# Mutating a nanobody against a (2Fe-2S)-binding protein

The site on this (2Fe-2S)-binding protein from Gracilibacteria bacterium posed a mixed chemical problem: a surface made mostly of loops, where small, sulfur-containing and aromatic side chains lay beside acidic ones. A nanobody had to cover the nonpolar parts without leaving buried polar groups unpaired. All structures and binding changes here came from computation, not experiment.

Target sequence: MTQLRIENNKGELIKEVPIDVGRVLLSQLESHDIEIPNACRTGMCAACMCKIVSGSEHVIKNLRGEPAFPLGEDEVMTCIAGVKETDETIVLQTLYE

Starting nanobody: QVQLVETGGGLVQAGGSLRLSCVASGGTSSILIIGWFRQAPGKERDFVAGIRPIDDRTYYQDSVKGRFTISRDNAKNTVYLQMNSLKPEDTAVYYCKAFRRPSGSKYGNGDVWGRGTLVTVSS

Predicted structure:
């Protein structure tokens, strides 16, 4: 099963969860009891931002909205982003410990 | 509640420089991103530059990279936009905007805008 791997900002594993193509990343992570800081949930703030360590080509950065400002290639707002169907594990890191 | 006040706008010749300031007050610890937008006559407000207070990560619209620099002075709760090599196309009202964490308000979305400061670049 293809997995979404979540690490803290030091690269330590928080959890691996099954990929759910139909949902934004923030909602998927919350359904598995992974707490990501968030506020606006609309792409207007950076609280839900994560770094993409690997698998960036399988990330849809605008599944449910557009970021309010340009993001770097390795940045994603989990409140509006999702994932494509893939056989590869996608690795995200939180910006906080 | 956060309030934002912009200063530093004015008339400048093409190739010149200006520095805009945005002073934030009230509840500033809730600010997640603070930055600048601009609105030219007949156009929508466009993003210019932003800075994230937690780590000073900066963001720039491509058209201003290398010419504009955003920075902040945390002690003064002030964000600066240094604008160099100005072009007539940079003429606009420049607005400071704070993207902040909502506090559970019934009527708010967490965004705060300043009043704007006019920058005119003559050819």

Numbering ran sequentially along each chain, without an antibody scheme. Each step mutated the template, the best nanobody so far.

## Step 1: F99S and P102N

In CDR3, Phe99 rested against target Met44 and Cys45, and Pro102 against target Ala39. For this pair, predicted binding was steady, and the template stayed.

Ser99 kept only target Cys45, while Asn102 hydrogen-bonded to target Asn38 and the Ala39 backbone. Binder Phe37 also reached target Met44, and binder Arg52 and Tyr59 reached target Ala46. These gains may have offset the lost ring.

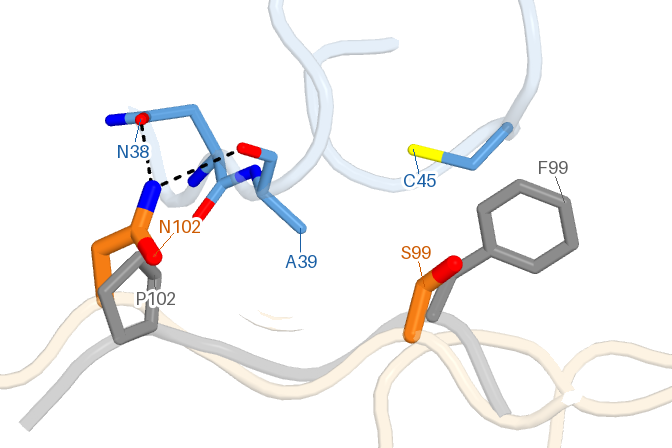
F99S and P102N beside target Asn38, Ala39 and Cys45, with old side chains gray, new ones orange and target residues blue. These views use one predicted model apiece and draw its polar contacts as dashes; the text goes by what most predictions agree on, which may be fewer bonds.

## Step 2: F99L and P102W

The same CDR3 residues, over target Met44, Cys45 and Ala39, became leucine and tryptophan. Computed affinity diminished versus the template.

The variant could not be placed reliably. Tryptophan may have been too bulky, though neither mutation was tested alone.

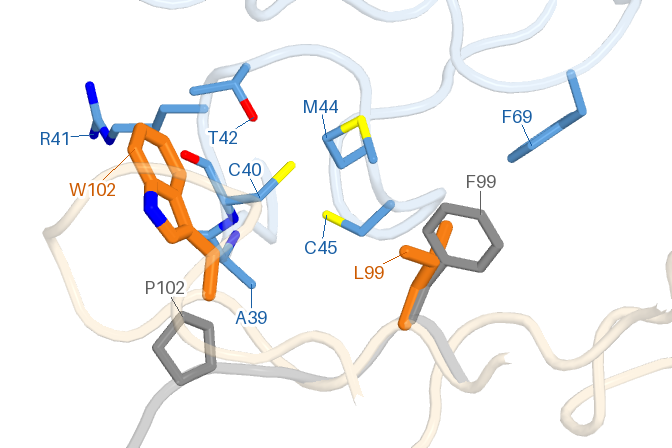
F99L and P102W near target Ala39, Met44 and Cys45.

## Step 3: R57K and Y59P

In CDR2, Arg57 formed a salt bridge with target Glu75, and Tyr59 lay against target Phe69 and Glu75. The variant probably bound worse, according to the prediction.

Its position was uncertain. Lysine preserved the charge, so proline, which removed both a ring and a backbone NH, seemed the likelier cause.

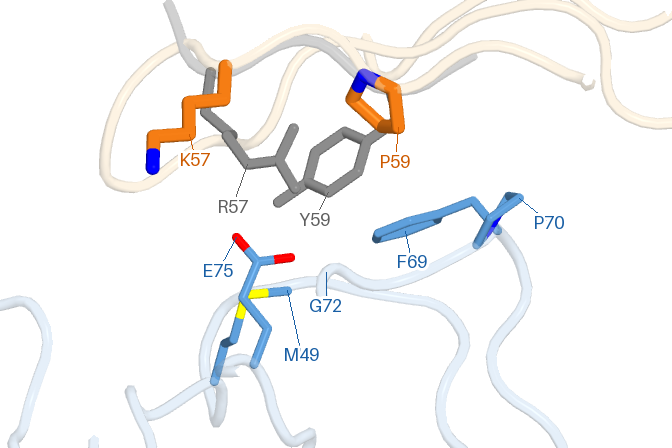
R57K and Y59P near target Phe69, Pro70 and Glu75.

## Step 4: R52L and D111R

Arg52 in CDR2 grazed target Met49, Glu75 and Leu95, while Asp111 in CDR3 brushed target Met44. The modelled interaction lost strength against the template.

No dependable arrangement emerged. Removing a positive charge near target Glu75 may have hurt, but so might the charge reversal in CDR3.

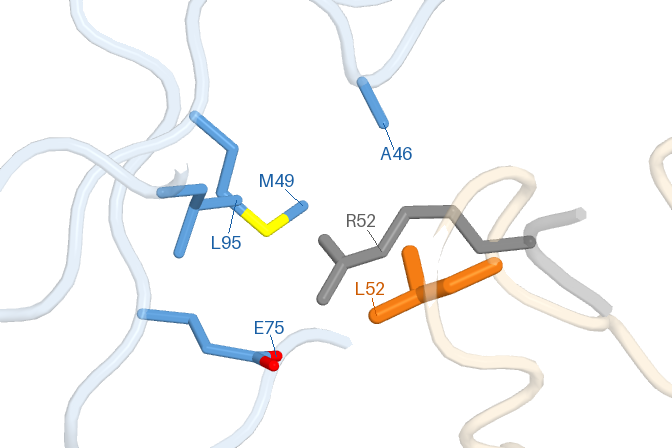
R52L near target Met49, Glu75 and Leu95.

## Step 5: R57L

Leucine replaced the CDR2 arginine that paired with target Glu75. For R57L, predicted binding was lower.

The new contacts were unresolved, but leucine cannot form a salt bridge, which suggested that the charge mattered.

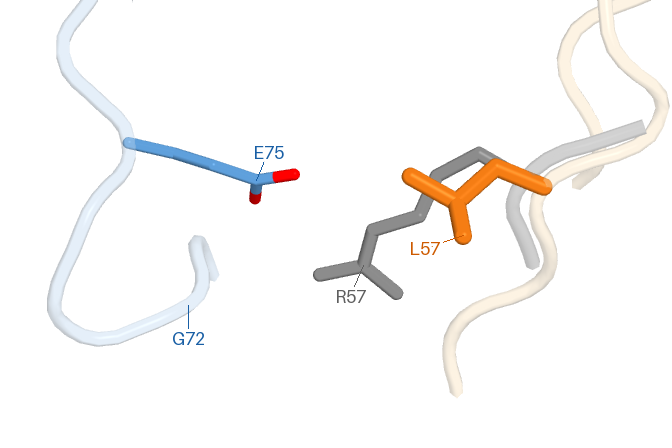
R57L near target Gly72 and Glu75.

## Step 6: Y59K

Lysine replaced the CDR2 tyrosine lying on target Phe69 and Glu75. Expected affinity fell below the template's.

The complex was poorly defined. A possible charge pair with target Glu75 apparently could not substitute for a broad aromatic face.

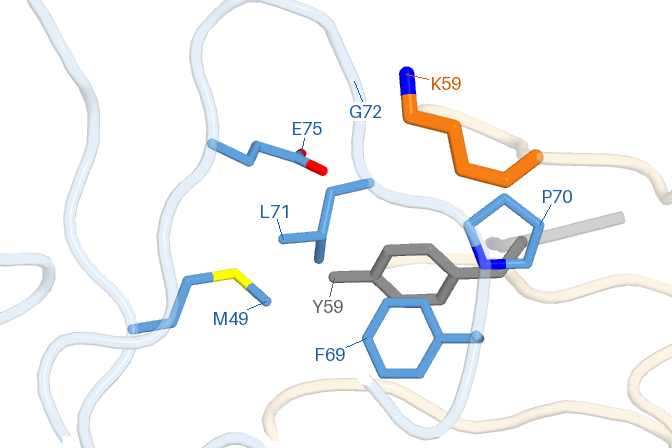
Y59K near target Phe69, Pro70 and Glu75.

## Step 7: R101T

Arg101 in CDR3 had no consistent contact with the target. The R101T variant was predicted to bind about equally, and it was not kept.

Although its placement was doubtful, the result fitted a side chain that contributed little at this stage.

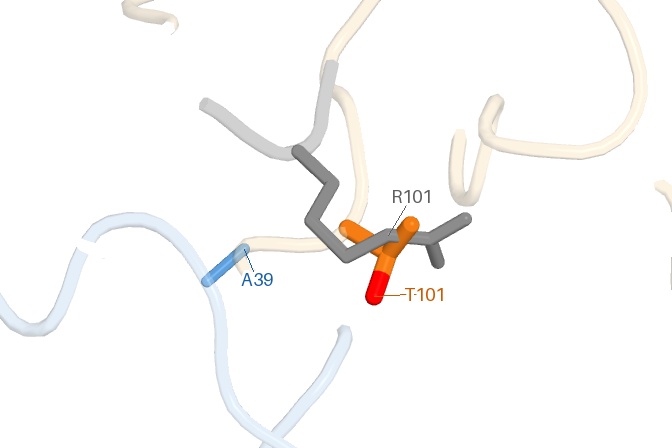
R101T near target Ala39.

## Step 8: Y59V and P102D

Tyr59 in CDR2 covered target Phe69 and Glu75, and Pro102 in CDR3 met target Ala39. The computed interaction weakened against the template.

No trustworthy geometry resulted. Valine may have been too short to replace the ring, or aspartate costly to bury beside alanine.

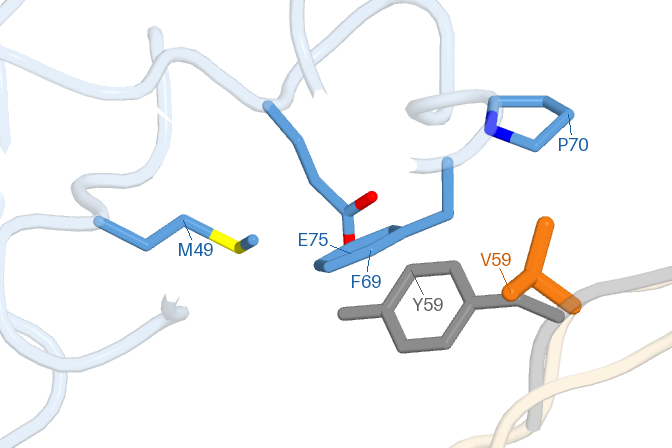
Y59V near target Met49, Phe69 and Glu75.

## Step 9: L32F

Leu32 in CDR1 touched target Ala47. For L32F, predicted binding was higher, and this variant became the template.

Phe32 retained target Ala47 and added target Tyr96, while binder Tyr107 settled against target Asn38. The larger ring probably spanned nonpolar surface beyond leucine's reach.

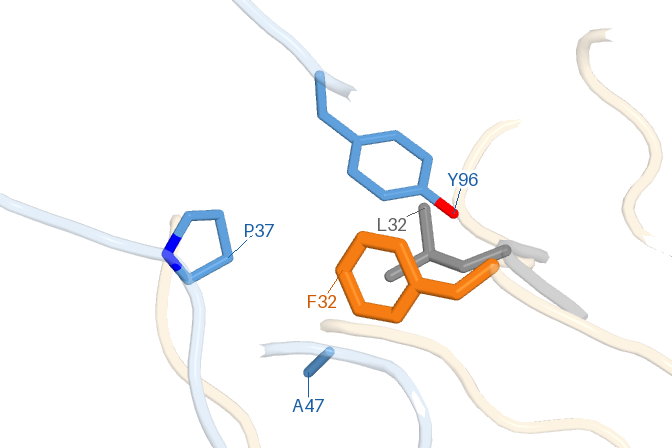
L32F near target Pro37, Ala47 and Tyr96.

## Step 10: I33M

Ile33 in CDR1 leaned on target Phe69. With I33M, modelled affinity diminished versus the new template.

The binding mode was unsettled, so contacts offered no explanation.

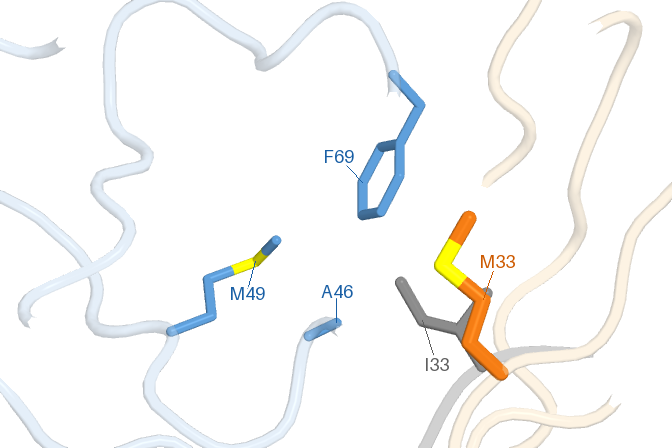
I33M near target Ala46, Met49 and Phe69.

## Step 11: Y59I and Y107F

Tyr59 in CDR2 lay against target Phe69 and Glu75, now also hydrogen-bonding to the latter. Tyr107 in CDR3 touched target Asn38. The variant was predicted to bind far worse.

It found no convincing position. Losing the ring and hydroxyl of Tyr59 fitted the earlier losses there, although Y107F may have contributed.

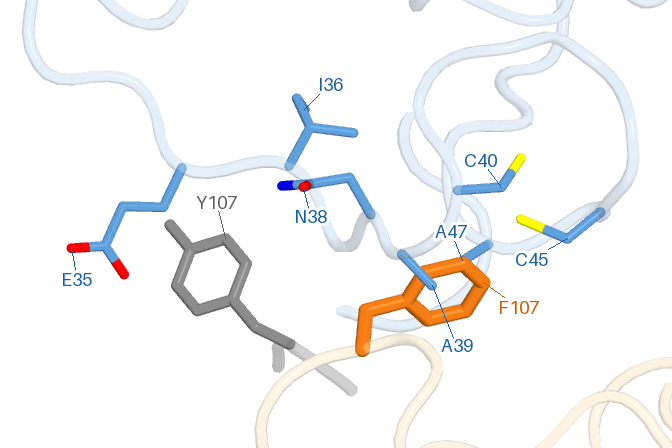
Y107F near target Glu35, Asn38 and Ala39.

## Step 12: F99Y

This mutation added a hydroxyl to the CDR3 ring resting on target Met44 and Cys45. The predicted interaction lost a great deal of strength against the template.

The geometry was uncertain, but the hydroxyl may have been crowded or buried without a partner. The much shorter serine in step 1 could have escaped that problem.

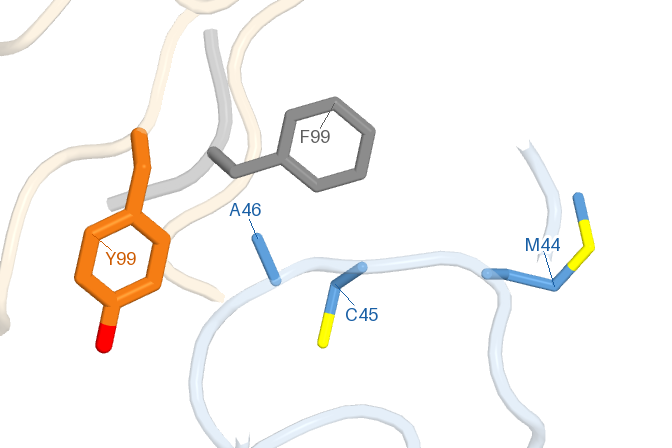
F99Y near target Met44, Cys45 and Ala46.

## Step 13: I33M, R57K and G108A

Ile33 in CDR1 touched target Phe69, Arg57 in CDR2 paired with target Glu75, and Gly108 in CDR3 shared a backbone hydrogen bond with target Asn38. For this trio, computed binding was lower.

No reliable structure separated the effects, though I33M alone had already been unfavorable on this template.

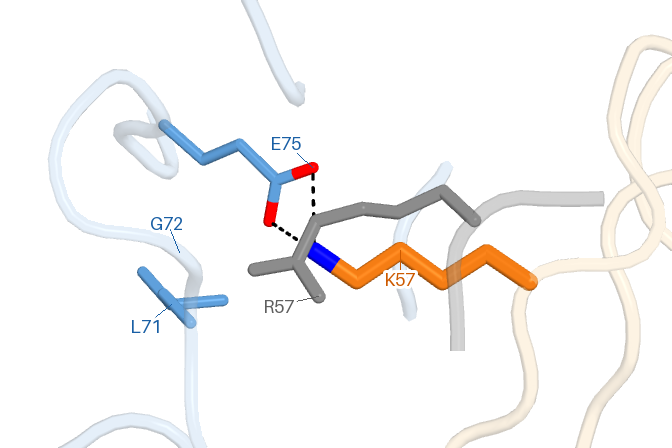
R57K near target Leu71, Gly72 and Glu75.

## Step 14: R100L and G110D

Neither Arg100 nor Gly110, both in CDR3, made lasting contact with the target. Predicted affinity improved over the template, and both mutations were carried forward.

Neither new side chain engaged the target steadily. Elsewhere, binder Phe32 gained target Met49, binder Pro102 gained target Ala47, and binder Arg57 added a salt bridge to target Asp74. Binder Tyr107 left target Asn38. The benefit was plausibly indirect, through a change in loop shape.

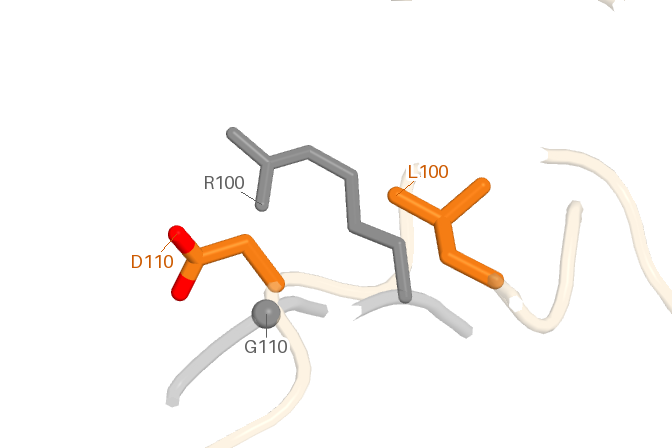
R100L and G110D, with no target residue close enough to draw.

## Step 15: R57K, G104S and G108A

Arg57 in CDR2 bridged target Asp74 and Glu75. In CDR3, Gly104 skimmed target Pro37, and Gly108 now only brushed target Asn38 and Ala39. The variant was expected to bind better and became the template.

Lys57 kept both salt bridges. Ser104 and Ala108 made no persistent contacts, and binder Ser105 lost a hydrogen bond to target Glu35. Contacts did not explain the gain, but replacing two glycines may have stiffened the loop.

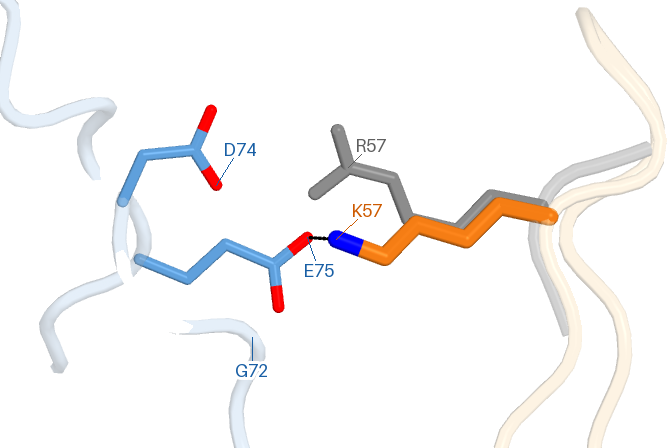
R57K near target Gly72, Asp74 and Glu75.

## Step 16: I33M and I54V

Ile33 in CDR1 still touched target Phe69, while Ile54 in CDR2 no longer had a regular partner. The modelled interaction gained strength over the template, and both mutations were kept.

Met33 stayed on target Phe69, Val54 remained unengaged, and binder Phe99 lost a contact with target Ala46, none of which explained the gain. Given step 10, either I54V or the intervening mutations may have accommodated the methionine or outweighed its cost.

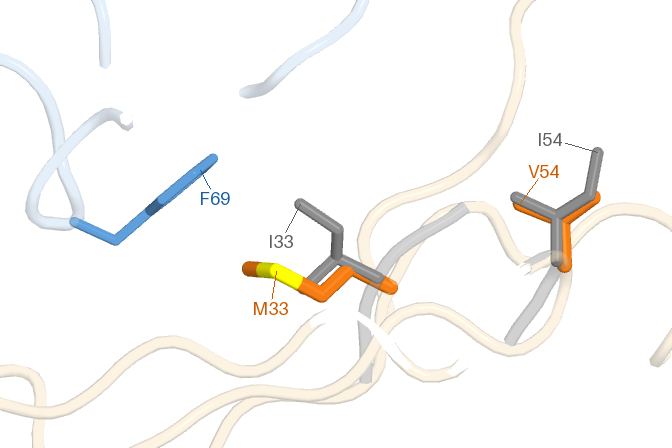
I33M and I54V, shown with target Phe69.

## The resulting design

Step 16 gave the best design, predicted to bind far better than the start, with a confidently modelled interface. It carried L32F, I33M, I54V, R57K, R100L, G104S, G108A and G110D.

Final sequence: QVQLVETGGGLVQAGGSLRLSCVASGGTSSIFMIGWFRQAPGKERDFVAGIRPVDDKTYYQDSVKGRFTISRDNAKNTVYLQMNSLKPEDTAVYYCKAFLRPSSSKYANDDVWGRGTLVTVSS

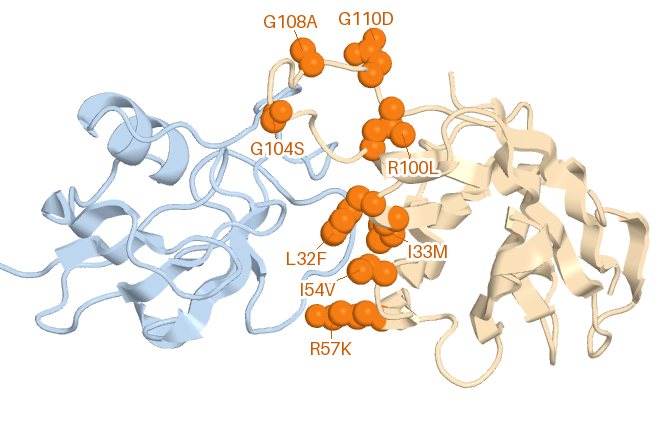
The whole final complex, with the target pale blue, the binder pale orange and the side chains that differ from the start as orange spheres.

## What the target wanted

The predictions favored aromatic cover for the nonpolar surface. Binder Phe32, the only improvement isolated by a single mutation, ended against target Ala46, Met49, Leu95 and Tyr96. Binder Met33, Phe47, Tyr59 and Phe99 surrounded target Phe69, with Phe99 also meeting target Cys45. Compact binder Pro102 fitted against target Pro37, Ala47 and Tyr96.

Around target Glu75, they favored positive charges at binder positions 52 and 57, with arginine or lysine serving at 57, plus the hydroxyl of binder Tyr59. CDR3 mutations outside the direct contacts also appeared useful.

They disfavored replacing binder Tyr59, putting leucine at position 57 or extending binder Phe99 with a hydroxyl. Leucine at 52 and tryptophan or aspartate at 102 were suspect, but appeared only in pairs. I33M, R57K and G108A occurred in both losing and winning variants, so the predictions favored judging such small changes together with the mutations around them.